# Swapping side chains on a minibinder for a Chlorella protein

The target is a thioredoxin domain-containing protein from Chlorella.

Target sequence: MQAPQLVTPTPLADAAALADALQRDRLQVVELYADWAGPTQALPTFWRKVAMEHGGQLPLDLSTACYEKCHDAPALAGHSSTSQPKFLLFKGGKQVACVEGVDPPGLLAAVNKQLAAASGAAAAHRSSDSEEE

Starting binder: GIIEALERLGKAAKENGNEKLRVQVAKLLELAYNYKKGRVESAIESGREYLEDVADSEESEFARRYLDLAESLGDSSPEEVLEELLDMALRLQ

Computed backbone of the complex, before any changes:
């Protein structure tokens, strides 16, 4: 049995750190949270399971950002400080998804969609003639 | 309504340095938002993972109550959910 591994998000201290993270050539998942509320502690098991499904390593970069410390960042335009955290997915410096709240099935679906798009899996043979072969 | 009440309590807990209360109110807000959005399965899944993460700690009783409430959301009226959330918050003190 493989020993559990805790996945620890990288805290992004300010708008410059966020901007640097968003330029990386990997799917970026950023938890945006309000300072008084703090980042969620509800997802360590979730990310560990995602990592295990991909050979023991996350196929993405996971970060947290406090809205009050990062709000000047252009990537956060249109967002606000709320008690419901958001998980923002970025590709190529652009937001491609936003999962509001602690929603493990929704977050998994959003992550898998973006990982499949990066591999070109959307062009896979999904002919309607042959659903179950 | 209940979101605003929990937010005020959580902000007060932060201002008073009561970190345990702040964290637990933030957890209750997670549940309240999932209920408001009709995401019952998400509430249950997050509750199961939460209980797994704290099973051998003092927080395990609170996590069990969280999961019990999450499992009942599909059959609960807004009034029942509000009453249980308030009861859980009051028992934190």
């Amino acid at each position: 049995m493989q020993a559990p591994q805790l996945v620890t998000p990288t805290p992004l201290a300010d708008a410059a750190a966020l901007a640097d993270a968003l330029q990386r050539d990997r799917l970026q998942v950023v938890e945006l949270y309000a300072d008084w509320a703090g980042p969620t502690q509800a997802l360590p098991t979730f990310w560990r399971k995602v990592a295990m499904e991909h050979g023991g390593q996350l196929p993405l970069d996971l970060s947290t950002a406090c809205y009050e410390k990062c709000h000047d960042a252009p990537a956060l335009a249109g967002h606000s400080s709320t008690s419901q955290p958001k998980f923002l997915l970025f590709k190529g410096g652009k937001q491609v998804a936003c999962v509001e709240g602690v929603d493990p099935p929704g977050l998994l679906a959003a992550v898998n969609k973006q990982l499949a798009a990066a591999s070109g899996a959307a062009a896979a043979h999904r002919s309607s003639d042959s659903e179950e072969e | 309504g209940i979101i605003e009440a929990l937010e005020r309590l959580g902000k007060a807990a932060k201002e008073n340095g009561n970190e345990k209360l702040r964290v637990q109110v933030a957890k209750l807000l997670e549940l309240a938002y999932n209920y408001k959005k009709g995401r019952v399965e998400s509430a249950i899944e997050s509750g199961r993972e939460y209980l797994e993460d704290v099973a051998d700690s003092e927080e395990s009783e609170f996590a069990r109550r969280y999961l019990d409430l999450a499992e009942s959301l599909g059959d609960s009226s807004p009034e029942e959910v509000l009453e249980e959330l308030l009861d859980m918050a009051l028992r934190l003190q």

All structures and binding outcomes here are predicted; none is measured.

## 1. K14Y and E30D

Are K14Y and E30D together favourable for binding? Yes, the prediction is favourable, and this mutant replaces the starting binder as the reference.

In binder helix 1, Tyr14 gives up lysine's salt bridge to target Asp35 but still hydrogen-bonds to that residue and rests against Trp36. In helix 2, the shorter Asp30 keeps target Val102 and loses a hydrogen bond to Thr40. These contacts don't explain the gain.

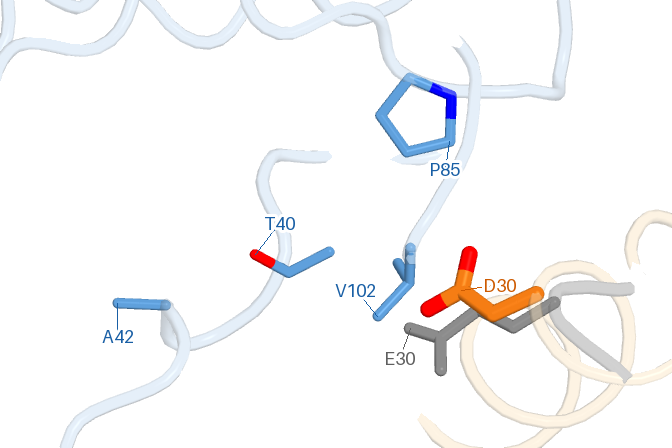
E30D, with the old side chain gray, the new one orange, and target Thr40, Ala42, Pro85 and Val102 blue. Throughout, dashed lines are the polar contacts of just the one model drawn; some don't hold up in repeat predictions, and the text doesn't count them.

## 2. D53E

True or false: D53E strengthens binding? False; predicted binding weakens.

Asp53, in binder helix 3, touches target Pro44 and hydrogen-bonds to Thr45. The longer glutamate keeps only Pro44, and binder Glu45, Ser46 and Glu49 all lose target Pro104, suggesting a disturbance along the helix.

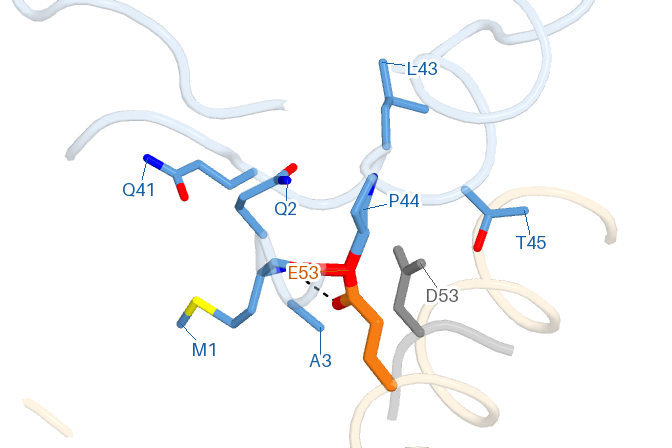
D53E beside target Pro44 and Thr45.

## 3. I3L, G10E and R39K

Would I3L, G10E and R39K compromise the binder's hold? Yes, the modelled hold is far weaker.

The binder's loop residue Lys39 preserves the salt bridge to target Asp103, but not arginine's packing there or its bond to the Glu100 backbone. In helix 1, Leu3 loses a faint contact with target Ser83 and Glu10 meets target Ala37, while binder Glu7 and Leu29 leave target Trp36. Either region could be responsible.

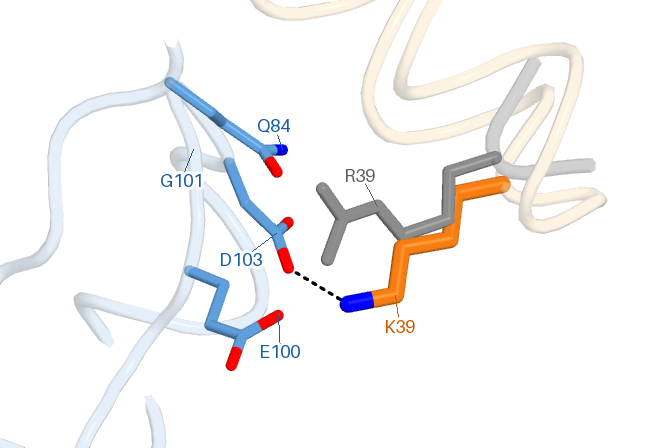
R39K near target Glu100 and Asp103.

## 4. E49L

Is E49L worth pursuing? Yes, it is predicted to bind better and becomes the reference.

Binder Glu49, in helix 3, lies against target Thr45, Phe46 and Pro104. Leucine keeps these neighbours and adds target Lys49. This largely nonpolar patch probably prefers leucine because burying a carboxylate means stripping away its water.

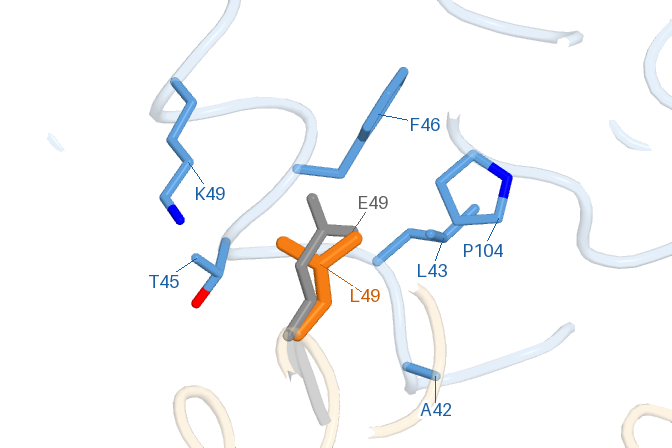
E49L among target Thr45, Phe46, Lys49 and Pro104.

## 5. E7D and E52A

In which direction do E7D and E52A push binding? Nowhere; the prediction stays about level, and the reference stands.

In binder helix 1, Asp7 packs less against target Ser83 but keeps the hydrogen bond to it and the contact with Trp36. In helix 3, Ala52 still touches target Thr45 but cannot pair with target Lys49, so that salt bridge seems dispensable here.

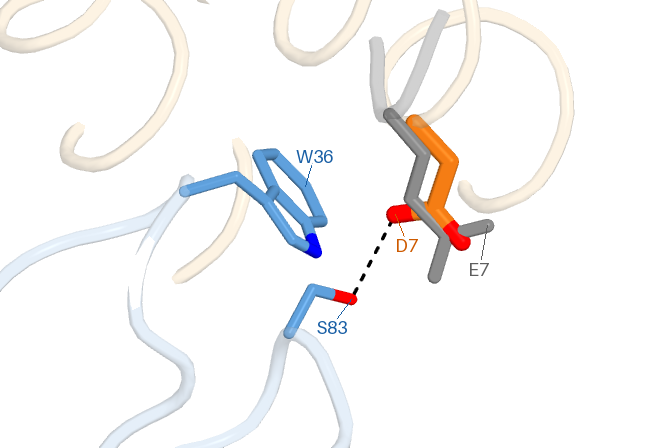
E7D beside target Trp36 and Ser83.

## 6. R22K and L49D

Is combining R22K with L49D a favourable change? No, it is predicted to be unfavourable.

In binder helix 2, Lys22 stays against target Trp36 but lacks arginine's hydrogen bond to the Ala37 backbone. Binder Asp49 takes over Glu52's salt bridge to target Lys49 while letting go of target Phe46 and Pro104. A charge pair may be poor compensation for that nonpolar packing.

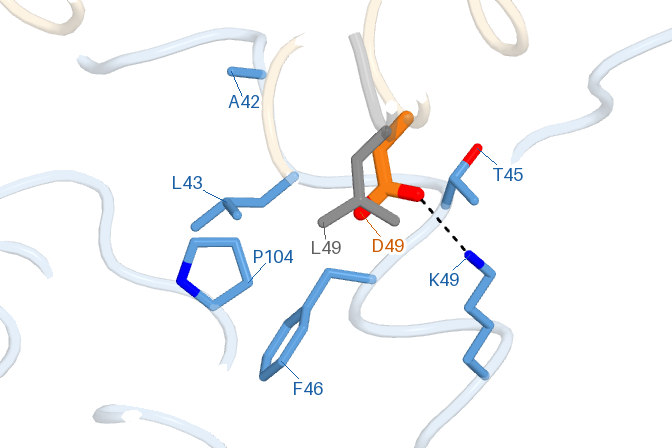
L49D near target Phe46, Lys49 and Pro104.

## 7. R22D and Y50R

True or false: R22D with Y50R improves binding? False; computed binding is far weaker.

In the reference, Arg22 engages target Trp36 and Ala37, while helix 3's Tyr50 grazes target Ala42. The mutant cannot be placed reliably on the target, so its contacts are unknown. Reversing one charge and introducing another could each be harmful.

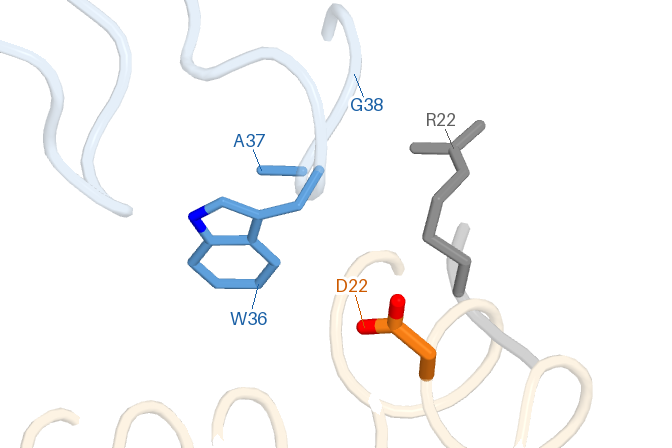
R22D laid onto the reference's pose, near target Trp36, Ala37 and Gly38.

## 8. Y14R, R39H and L49E

Would Y14R, R39H and L49E loosen the hold? Yes, severely, according to the prediction.

Binder Arg14 gains a salt bridge to target Asp35, but His39 loses arginine's links to target Glu100 and Asp103. Binder Glu49 also puts a charge back beside target Phe46. The emptied loop site and the lost leucine plausibly outweigh the new pairing.

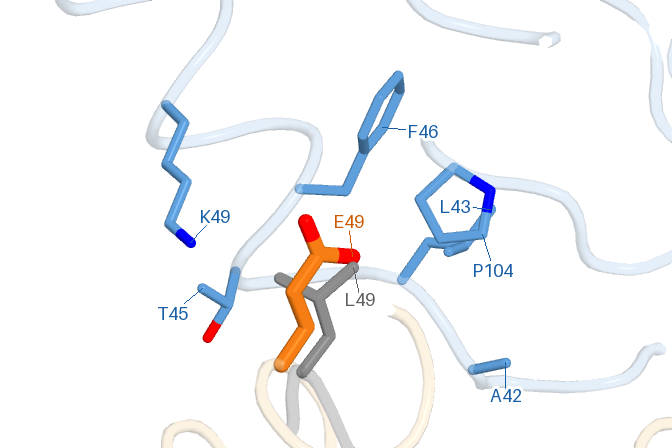
L49E against target Thr45, Phe46 and Pro104.

## 9. N34D, L49I and D53N

Is the mutant with N34D, L49I and D53N worth pursuing? No, it is expected to bind far worse.

In binder helix 2, Asp34 loses the hydrogen bond to target Val102's backbone, perhaps because it lacks asparagine's donor group. Binder Ile49 touches target Leu43 and Pro104 but abandons Thr45, Phe46 and Lys49, and binder Asn53 drops the bonds to target Thr45. Side-chain shape may matter at position 49, though nothing here isolates it.

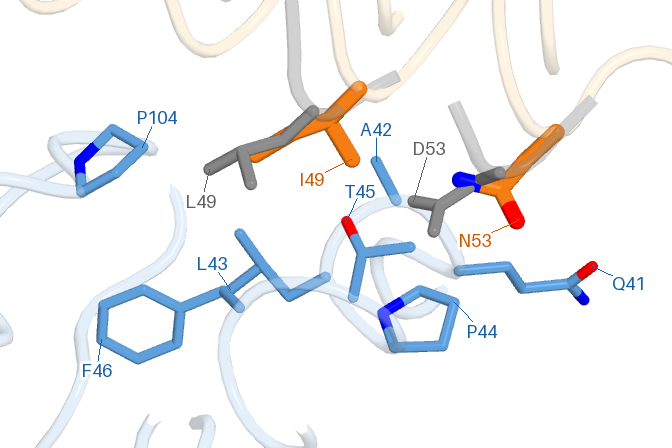
L49I and D53N near target Leu43, Thr45, Phe46 and Pro104.

## 10. S42N

Which way does S42N push binding? Downward, in the prediction.

Ser42, in binder helix 3, both hydrogen-bonds to target Asp103 and nestles against it. Asparagine keeps the bond without the packing, which suggests that the smaller side chain fits this spot better.

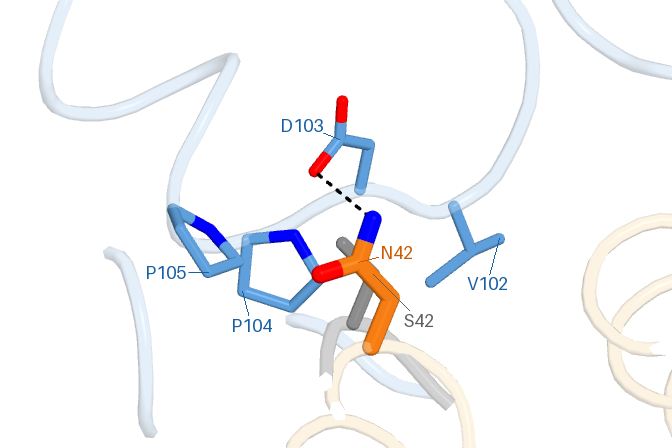
S42N beside target Asp103 and Pro104.

## 11. D53E with Leu49 in place

Is D53E favourable now that the binder carries Leu49? It is predicted to be neutral, so the reference stays.

Binder Glu53 again keeps target Pro44 and loses the bonds to Thr45. This time, however, helix 3 retains its contacts with target Pro104. Perhaps the leucine steadies the helix enough to absorb the swap.

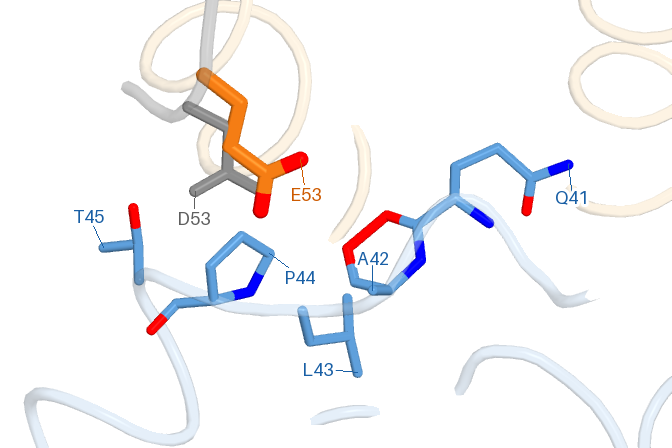
D53E near target Leu43, Pro44 and Thr45.

## 12. I3Q, E7F and V23I

True or false: I3Q, E7F and V23I strengthen binding? False; modelled binding gets weaker.

Binder Phe7 touches target Trp36 but cannot make glutamate's hydrogen bond to Ser83. The binder's Gln3 and Tyr33 also lose that serine, with the tyrosine turning to target Glu100 and Gly101. In helix 2, Ile23 only brushes target Gln41, where valine packed. The losses around the serine are a plausible cause.

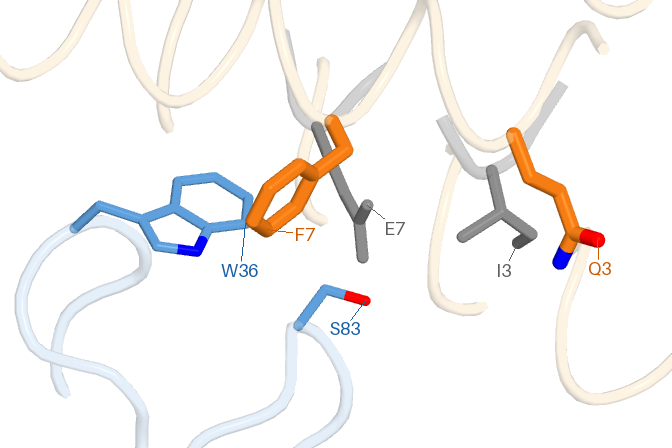
E7F and I3Q with target Trp36 and Ser83.

## 13. Y33H, S42R and L49E

Would Y33H, S42R and L49E compromise the hold? Yes, the predicted loss is large.

In binder helix 2, His33 keeps tyrosine's hydrogen bond to target Ser83 but no longer packs there. Binder Arg42 trades serine's hydrogen bond for a salt bridge to target Asp103 and reaches Pro105. Binder Glu49 retains only target Pro104, so weaker coverage of the nonpolar patch probably contributes.

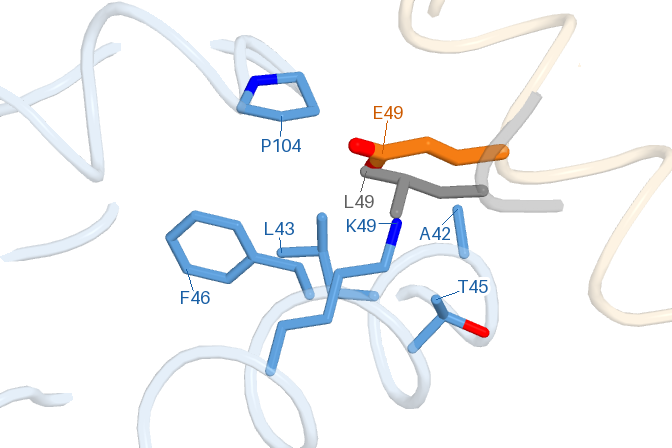
L49E with target Thr45, Phe46, Lys49 and Pro104.

## 14. G10Y and K11Y

Is pairing G10Y with K11Y worth pursuing? No, computed binding is far worse.

Both helix 1 tyrosines lie against target Trp36, which lysine already touched and glycine only skimmed. Yet binder Glu7 and Leu29 lose that tryptophan, and Tyr14 loses its bond to target Asp35. The same tryptophan contacts vanish in the mutant containing G10E, hinting that bulk at position 10 crowds out its neighbours.

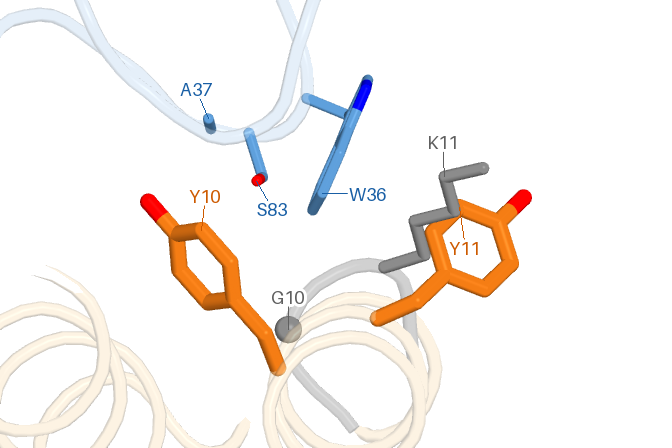
G10Y and K11Y around target Trp36 and Ala37.

## 15. E7L and K11E

In which direction do E7L and K11E move binding? Predicted binding goes down.

Binder Glu11 touches target Trp36 just as lysine does. Binder Leu7, however, loses the hydrogen bond to target Ser83 and hardly reaches either it or Trp36. The contacts point to position 7, although the charge reversal could also matter.

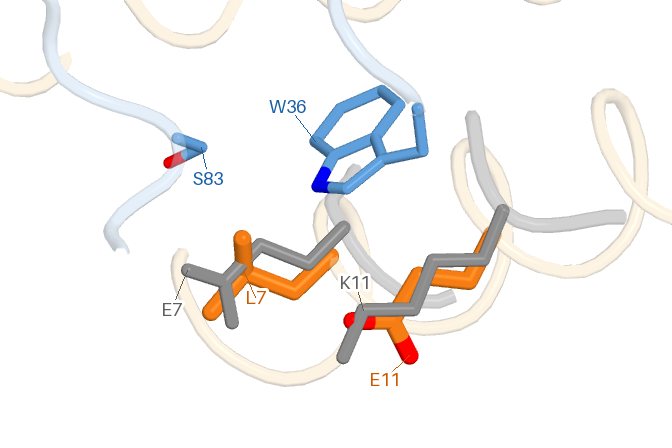
E7L and K11E near target Trp36 and Ser83.

## 16. E7L

Is E7L favourable on its own? No, the prediction is unfavourable.

Binder Leu7 rests on target Trp36, but both it and binder Leu29 lose target Ser83. With aspartate tolerated here, and leucine and phenylalanine found only in poorer mutants, the position appears to need a hydrogen-bond partner for that serine.

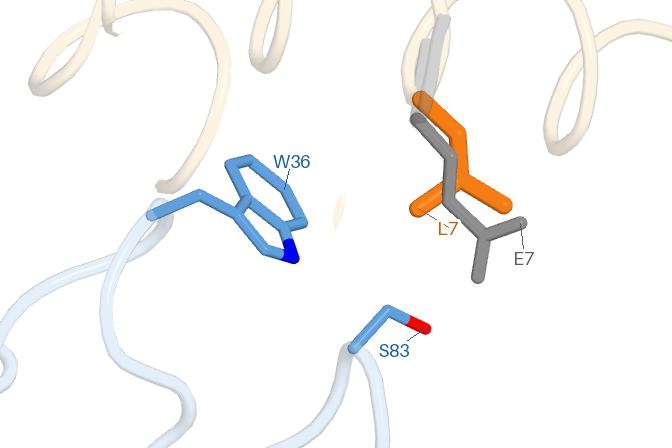
E7L beside target Trp36 and Ser83.

## 17. K27Y, K37Q and D53E

True or false: K27Y, K37Q and D53E strengthen binding? False; predicted binding is essentially unchanged, and the swaps are not kept.

In binder helix 2, Tyr27 adds target Ala42 and a backbone hydrogen bond to lysine's contact with target Gln41, while Gln37 forfeits the salt bridge to target Glu100. Binder Glu53 gains one with target Arg48. Gains and losses may cancel.

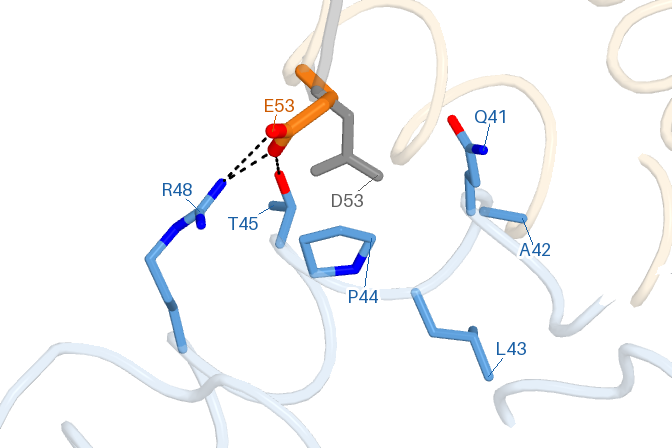
D53E with target Pro44, Thr45 and Arg48.

## 18. V23I, V25I and K27L

Would V23I, V25I and K27L weaken the hold? Unlikely; it is predicted to tighten, and this mutant becomes the reference.

All three sit in binder helix 2. Ile23 stays against target Gln41, Ile25 has no steady target contact, like the valine before it, and Leu27 meets target Ala42 instead of Gln41. Binder Asp30 gains a hydrogen bond to target Thr40, while Asp53 loses its bonds to target Thr45. Better nonpolar packing may seat the helix more snugly, but no single swap can take the credit.

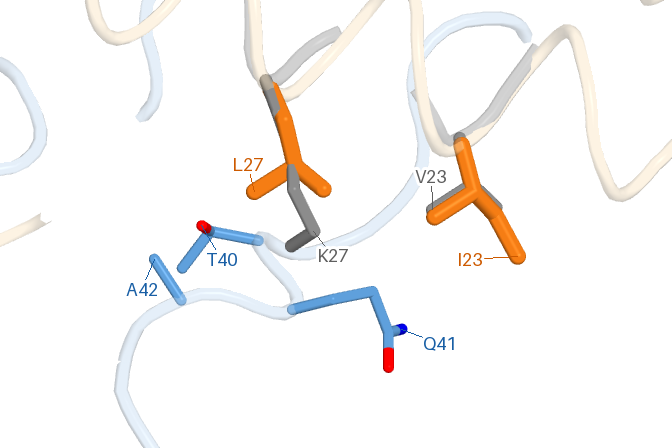
K27L and V23I beside target Thr40, Gln41 and Ala42.

## 19. R22Q, D30S and Y33F

Where do R22Q, D30S and Y33F push binding? Nowhere much; the prediction stays put, as does the reference.

Binder Gln22 bonds to the target backbone at Trp36 instead of Ala37, and Ser30 bonds to target Gln84 instead of Thr40. Lacking a hydroxyl, binder Phe33 leaves target Ser83 for Glu100 and Gly101. Binder Glu7 also loses the serine, so new contacts can apparently offset that loss.

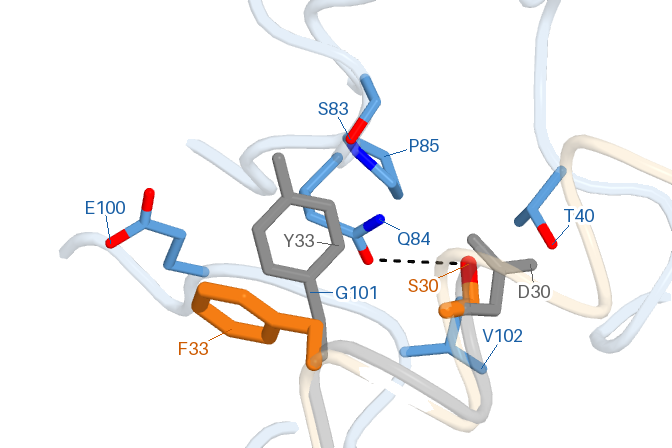
Y33F and D30S among target Thr40, Ser83, Gln84 and Glu100.

## What this target wants from a binder

The best design is mutant 18, which carries K14Y, V23I, V25I, K27L, E30D and E49L. It is predicted to bind far better than the start, with a confidently modelled interface.

Final binder: GIIEALERLGKAAYENGNEKLRIQIALLLDLAYNYKKGRVESAIESGRLYLEDVADSEESEFARRYLDLAESLGDSSPEEVLEELLDMALRLQ

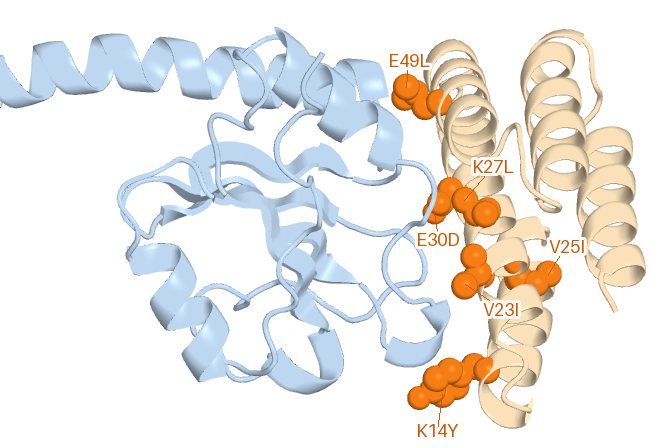
The final complex, with the target pale blue, the binder pale orange and side chains that differ from the start as orange spheres.

The predictions favour leucine at binder position 49, covering target Thr45, Phe46, Lys49 and Pro104. They also favour the binder's nonpolar Ile23, Ile25 and Leu27 as a group, and Tyr14 and Asp30 as a pair. Target Trp36 is surrounded by binder Glu7, Lys11, Tyr14, Arg22 and Leu29, an arrangement that seems to work best with glycine at position 10.

Among polar contacts, the predictions favour an acidic residue at binder position 7 for target Ser83, arginine at 39 for target Glu100 and Asp103, and a small serine at 42 beside that same aspartate. Hydrogen-bond donors at 22 and 34 appear useful for gripping the target backbone, while 52 and 53 look more forgiving.

The predictions argue against acids at binder position 49, nonpolar residues at 7 and larger ones at 42. On the less direct evidence of combined swaps, they also discourage adding bulk at 10 or replacing the binder's Arg39.